The target is a bacterial DUF559 domain-containing protein.

Target sequence: MANEDEISRQTREMLIENARRMRKTPTAAEALLWELLRAKQLMGFKFRRQHIIRTFIVDFYCPACKLVVEIDGPIHKRQMDYDREREANLCAMGYQILRFSNQAVINDIGDVISKISSALFKIWVAKIS

Starting nanobody, numbered sequentially along the chain: QVQLQESGGGLVQAGGSLRLSCAASAATFRSYGMGWYRQAPGKERAAAAAAIFGDYTEAADSVKGRFTISRDNAKNTVYLQMNSLKPEDTAVYYCAARRADNLDLAYWGQGTQVTVSS

This is the structural model for those sequences.
Amino acid sequence: MANEDEISRQTREMLIENARRMRKTPTAAEALLWELLRAKQLMGFKFRRQHIIRTFIVDFYCPACKLVVEIDGPIHKRQMDYDREREANLCAMGYQILRFSNQAVINDIGDVISKISSALFKIWVAKIS
Amino acid sequence: QVQLQESGGGLVQAGGSLRLSCAASAATFRSYGMGWYRQAPGKERAAAAAAIFGDYTEAADSVKGRFTISRDNAKNTVYLQMNSLKPEDTAVYYCAARRADNLDLAYWGQGTQVTVSS
């Protein structure tokens, strides 16, 4: 098991500061989605925004479901390689990831919420055993 | 502790209807997602039939349009209305309660048998 104490103090402090900055300066899509997720509004599930998972900062995170929700901006080739590696690491740690474009959030928020709700429901029912 | 008590099961002919009830201790209703699960004969696991979280409801694809989950806040009771019943709906039906903030803690009723004859 990788020990949290093995992450350098400088790296941890940088992640914390970056997450704080991102929470203070959300994109329009992030702000819109947060207004619908905050305060356990969606099915009673708690979400956190700009949450640190090991060395990654994720846009939105539901701890109870290990569900990550990401809003993707424009993608360049270099960003695609990073995103692929990041997604592979998160999946290996047992997180489920939903991705939405900025346009889907801004223009079709009802569909975004419906898909998040369906994912939460499926995770909830799978916890039978 | 949360206590759940199912009722309303029984024997019914195909095409018929039943309404299952799940009475919960008074403290449970506001803080929990509630659901109905069923375990068919020979299956090693129960499968979700329907669930309700606040105002959100969903039914499994196999029973959509036939089963409706609802609740009565005043009676701390969740209902499963089962219409157009088929022999494949034969199962032990369990009520379950689970908090959204802790999915590892689930409370279950004792189960009620539903048998649908052809």
């Amino acid at each position: 098991m990788a020990n949290e104490d093995e992450i350098s103090r400088q790296t941890r402090e940088m992640l914390i500061e970056n997450a704080r900055r991102m929470r203070k300066t959300p994109t329009a899509a992030e702000a819109l989605l947060w207004e619908l997720l905050r305060a356990k509004q969606l099915m009673g599930f708690k979400f956190r925004r700009q949450h640190i998972i090991r060395t990654f900062i994720v846009d939105f995170y539901c701890p109870a479901c290990k569900l990550v929700v990401e809003i993707d901006g424009p993608i360049h080739k270099r960003q695609m390689d990073y995103d692929r590696e990041r997604e592979a690491n998160l999946c290996a740690m047992g997180y489920q990831i939903l991705r939405f474009s900025n346009q889907a959030v801004i223009n079709d928020i009802g569909d975004v919420i419906s898909k998040i709700s369906s994912a939460l429901f499926k995770i909830w029912v799978a916890k039978i055993s | 502790q949360v206590q759940l008590q199912e009722s309303g099961g029984g024997l019914v002919q195909a095409g018929g209807s039943l309404r299952l009830s799940c009475a919960a201790s008074a403290a449970t209703f506001r803080s929990y997602g509630m659901g109905w699960y069923r375990q068919a004969p020979g299956k090693e696991r129960a499968a979700a039939a329907a669930a309700i979280f606040g105002d959100y409801t969903e039914a499994a694809d196999s029973v959509k349009g036939r089963f409706t989950i609802s609740r009565d806040n005043a009676k701390n009771t969740v209902y499963l209305q089962m219409n157009s019943l088929k022999p494949e709906d034969t199962a032990v039906y369990y009520c379950a309660a689970r908090r959204a903030d802790n999915l590892d803690l689930a409370y279950w009723g004792q189960g009620t048998q539903v048998t649908v004859s052809s």

All structures and binding effects here are computed rather than measured, so they may be mistaken.

The first trial, L103V in the binder's CDR3, is expected to enhance affinity. Leucine lies against the target's F45, A64, W124 and K127. The shorter valine keeps only K127 of these and picks up the target's I128, which framework residue Y37 releases. These contacts do not readily explain the gain, though a side chain branched near the backbone may sit more comfortably here. The variant becomes the current lead.

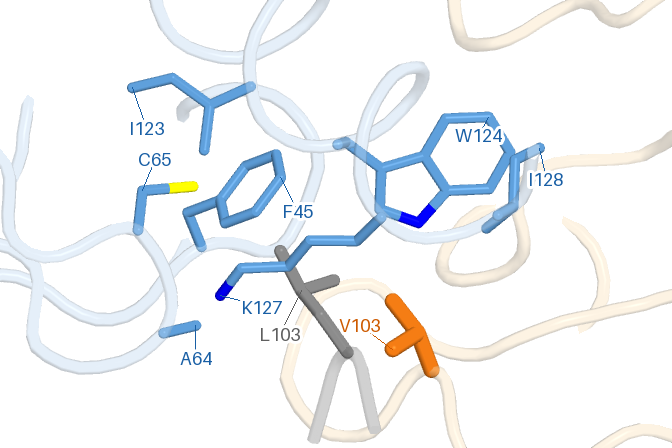
L103V, with the old side chain in gray, the new one in orange and target residues including F45, W124, K127 and I128 in blue. Only one of the repeated predictions is pictured each time, with dashes for its possible hydrogen bonds; only those that persist from model to model count as bonds in the text.

G33M+I52R+R99I, spanning all three CDRs, is expected to hurt badly. In the current lead, G33 and I52 only graze the target's W124, with I52 also brushing F121, while R99 sits near the like-charged target residue K40. The variant has no reliable binding pose. Added bulk at 33 or 52 may outweigh any relief from charge repulsion, but the three effects cannot be separated.

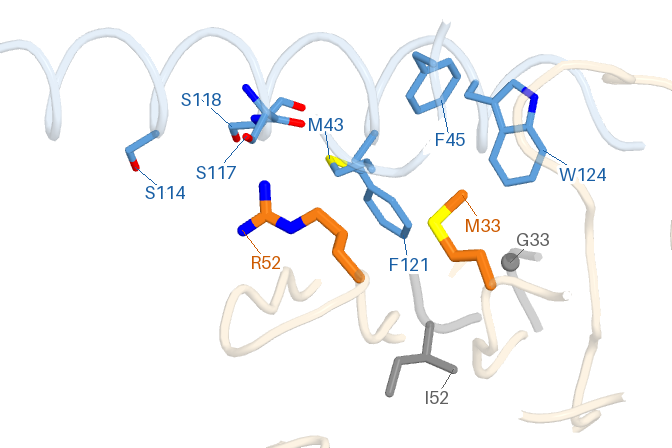
G33M and I52R beside target residues including F121 and W124.

For A100P in CDR3, the predicted effect is strongly negative. Alanine rests on the target's G44 and F45, whereas with proline the model cannot place the binder with confidence. Proline restricts the backbone and lacks an amide hydrogen, so it may distort the loop.

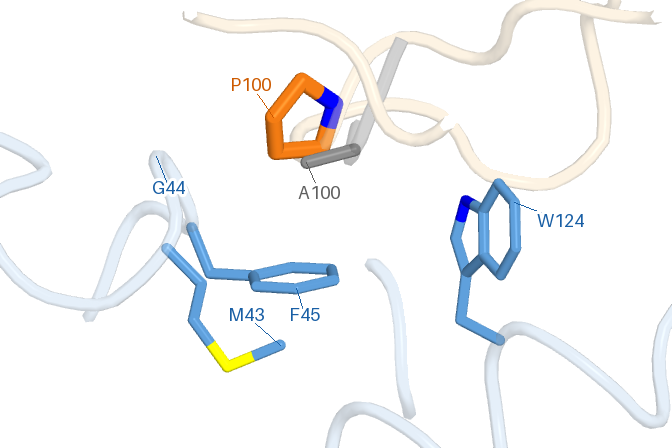
A100P near the target's M43, G44, F45 and W124.

G33R in CDR1 is expected to reduce affinity sharply. Glycine makes only glancing contact with the target's W124, yet replacing it alone leaves no dependable pose. A residue with little contact can still matter: the absence of a side chain probably leaves room for the target's indole ring.

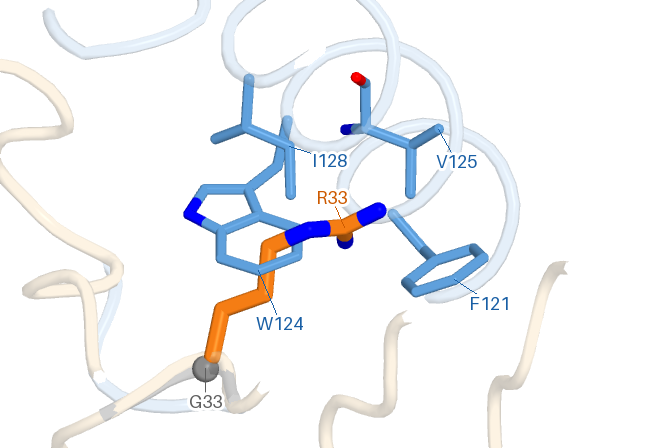
G33R laid onto the earlier design's pose, with the target's F121, W124, V125 and I128.

The next trial, G33L+F53P+Y56F, has a large negative predicted effect. In CDR2, F53 covers the target's M43, F45, F121 and W124. Y56 lies along the target's M43, S117, S118 and F121 and hydrogen-bonds to the backbone of S114. No convincing complex emerges for the variant. Crowding at 33, the loss of a ring at 53 and the loss of a hydroxyl at 56 could each contribute.

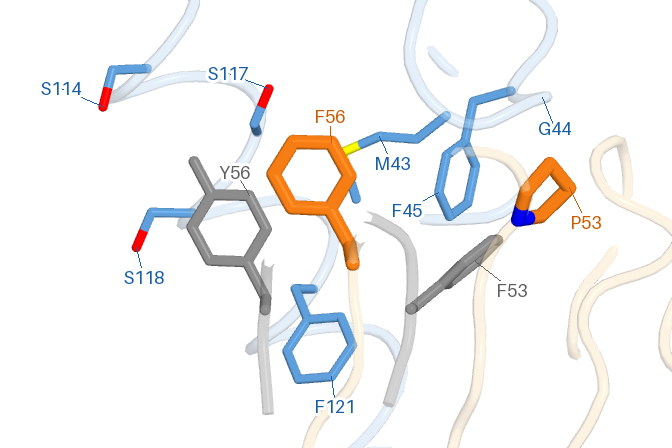
Y56F and F53P with target residues including M43, F45, S114 and F121.

F53L is expected to help. Leucine reaches the same target residues as phenylalanine, M43, F45, F121 and W124, so this hydrophobic patch does not seem to need an aromatic partner. The smaller, branched side chain may fit it more easily. The binder's R99 also no longer sits close to the target's K40. F53L joins L103V in the current lead.

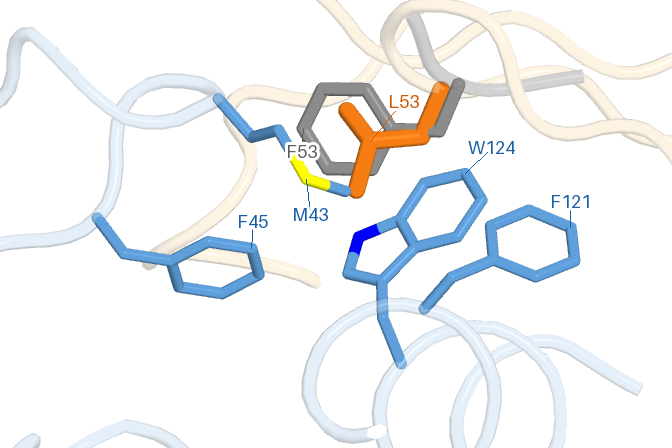
F53L against the target's M43, F45, F121 and W124.

Shortening that side chain with L53V is expected to reduce affinity. Valine still touches the target's M43 and W124 but loses F45 and F121, suggesting that it is too short to span the patch. Elsewhere, the binder's A51 gains the target's F121 and R98 gains a hydrogen bond to the backbone of W124, while Y56 and V103 lose the target's S118 and I128, respectively. Leucine stays.

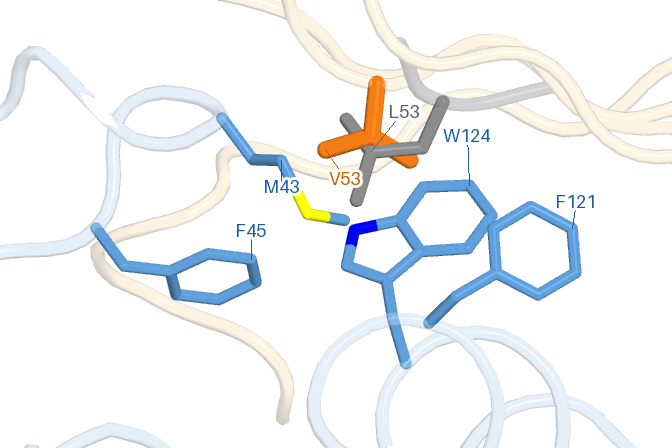
L53V with the target's M43, F45, F121 and W124.

G33L+R98F+R99M is expected to hurt considerably. In the current lead, CDR3 residue R98 leans on the target's I128, while G33 and R99 skim its W124. With all three replaced, the binder finds no well-defined position. Bulk at 33 is again a suspect, although the removal of both arginines could matter too.

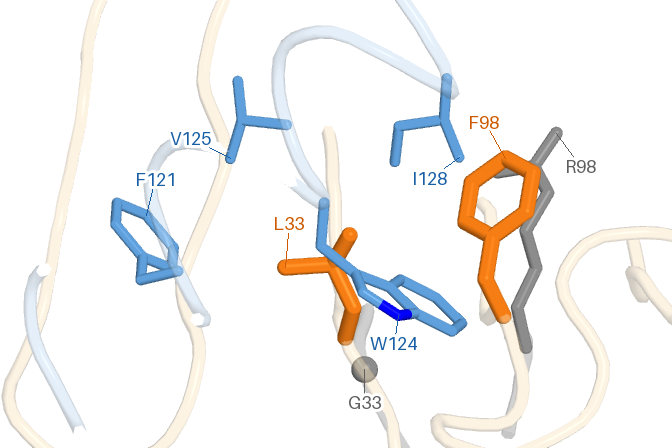
G33L and R98F near the target's F121, W124, V125 and I128.

With L53M, the predicted effect is strongly negative. Methionine keeps the target's M43, F45 and W124 and loses F121, a modest change that does not account for so large a drop. Its flexible, unbranched chain may fill the patch less snugly than leucine, despite their similar size and hydrophobicity.

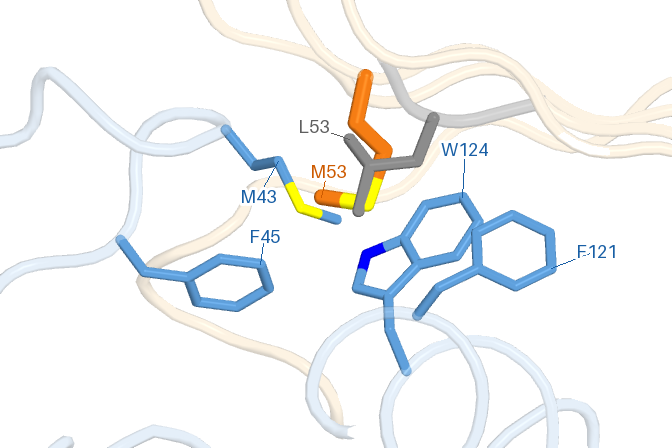
L53M among the target's M43, F45, F121 and W124.

D101S in CDR3 is expected to leave affinity essentially unchanged. Aspartate forms a salt bridge with the target's K40, while serine merely brushes the target's G44 and A64, and the binder's V103 gains contact with W124. The salt bridge may be worth little because water competes for both charges, or the new packing may offset its loss. The current lead keeps D101.

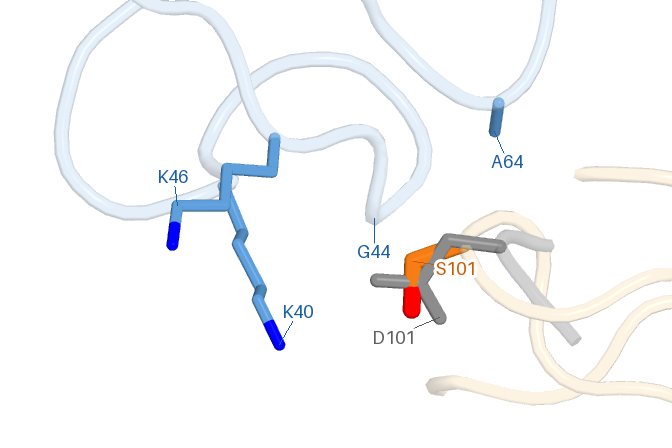
D101S near the target's K40, G44, K46 and A64.

R30S+A100N+V103I is expected to enhance affinity. Position 30 in CDR1 has no lasting contact before or after, and N100 keeps the target's G44 but gives up F45. Isoleucine at 103 leaves the target's I128, keeps K127 and adds F45, A64, C65 and W124.

The pose shifts as well. The binder's Y37 moves its hydrogen bond from the backbone of the target's I128 to that of V125, and A48 and A51 gain the target's V125 and F121, respectively. L53 loses the target's F121, and Y56 loses S118. Isoleucine's combination of valine-like branching and longer reach is a plausible source of the gain, but no substitution is isolated. All three enter the current lead.

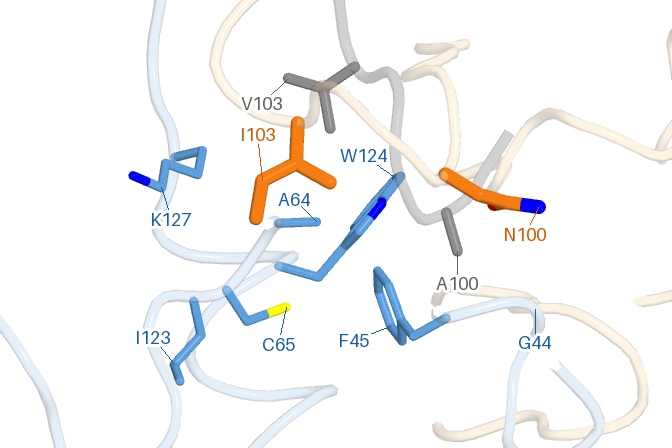
V103I and A100N with target residues including G44, F45, A64, C65, W124 and K127.

A51N+Y56H+A96V is expected to reduce affinity substantially. A51 in CDR2 nestles against the target's F121 and W124, whereas asparagine retains only W124. H56 touches the same target residues as tyrosine, M43, S117 and F121, and position 96 in CDR3 loses its faint contact with W124. Framework residues Y37 and A48 also lose their hydrogen bond and packing to the target's V125. More polar side chains may suit this oily surface poorly, though the cause is not isolated.

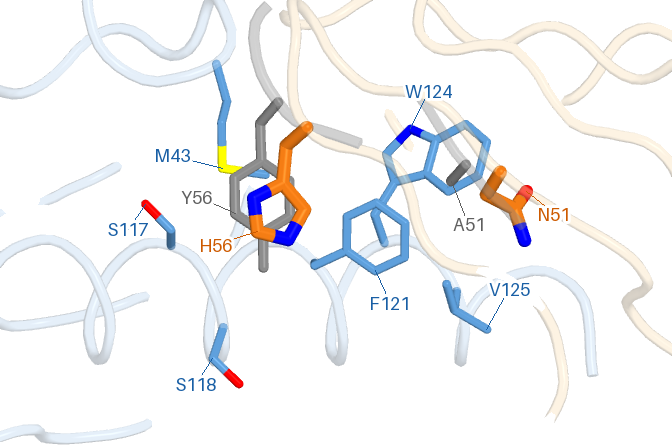
Y56H and A51N beside target residues including M43, S117, F121 and W124.

The predicted effect of G33S+R98I+I103L is also strongly negative. Serine at 33 now presses on the target's W124. R98 lies along the target's W124 and K127 and hydrogen-bonds to the backbone of both; isoleucine packs against W124 and I128 but has no side-chain donor to replace those bonds. Leucine at 103 loses the target's F45 and C65. Any of these changes could be responsible, and the current lead stands.

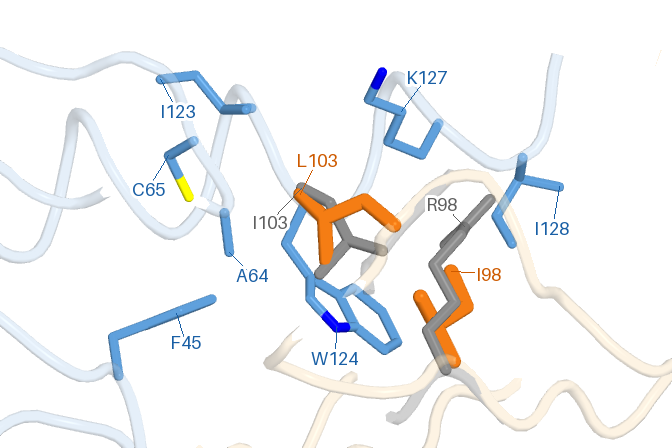
I103L and R98I with target residues including F45, C65, W124, K127 and I128.

For N100Q, the predicted effect is roughly neutral. Asparagine touches only the target's G44, while the longer glutamine adds F45 and hydrogen-bonds to W124 and the backbone of M43. However, the binder's L53 and I103 both lose the target's F45, so glutamine may be displacing its neighbours rather than adding to their work. N100 is retained.

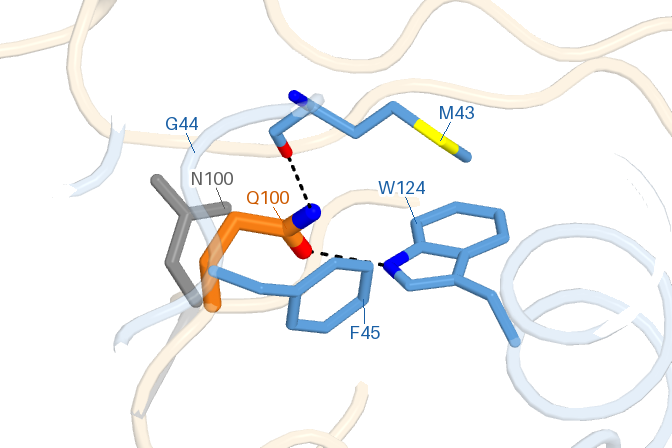
N100Q beside the target's M43, G44, F45 and W124.

G54I in CDR2 is expected to hurt severely. Glycine lightly touches the target's M43 and G44, and isoleucine just grazes M43. The contacts say little about such a loss. The loop may need a backbone conformation that glycine allows and isoleucine resists.

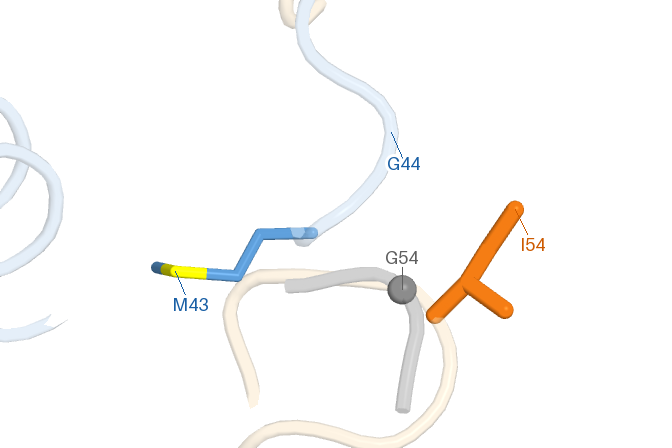
G54I near the target's M43 and G44.

The best design overall carries R30S+F53L+A100N+L103I relative to the start. It is expected to bind much more strongly, and its interface is modelled with confidence.

Final sequence: QVQLQESGGGLVQAGGSLRLSCAASAATFSSYGMGWYRQAPGKERAAAAAAILGDYTEAADSVKGRFTISRDNAKNTVYLQMNSLKPEDTAVYYCAARRNDNIDLAYWGQGTQVTVSS

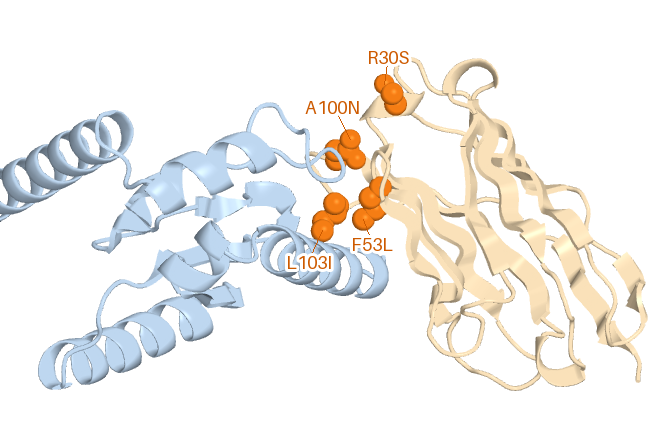
The final complex, with the target in pale blue, the binder in pale orange and side chains that differ from the start as orange spheres.

The predictions favor a binder that covers the target's hydrophobic surface, formed by M43 and F45 in a loop and F121, W124 and V125 on a helix. At binder position 53 they favor leucine over phenylalanine, valine or methionine. At 103 they favor a hydrophobic residue branched near the backbone, with isoleucine reaching the target's F45, A64, C65, W124 and K127 in the best design.

Around these, the favored design keeps a small A51 against the target's F121 and W124, Y56 across M43, S117 and F121, and E58 against F121. Its Y37 and A48 meet the target's V125. R98 supplies hydrogen bonds to the target's backbone at W124 and K127, and D104 forms a salt bridge with K127. None of these supporting positions is tested alone.

Binder position 100 accepts asparagine or glutamine about equally, and the salt bridge from D101 appears dispensable. The predictions argue against proline at 100 and against replacing the glycines at 33 and 54, particularly with bulky side chains. They favor a close fit around the target's W124 over simply adding contacts.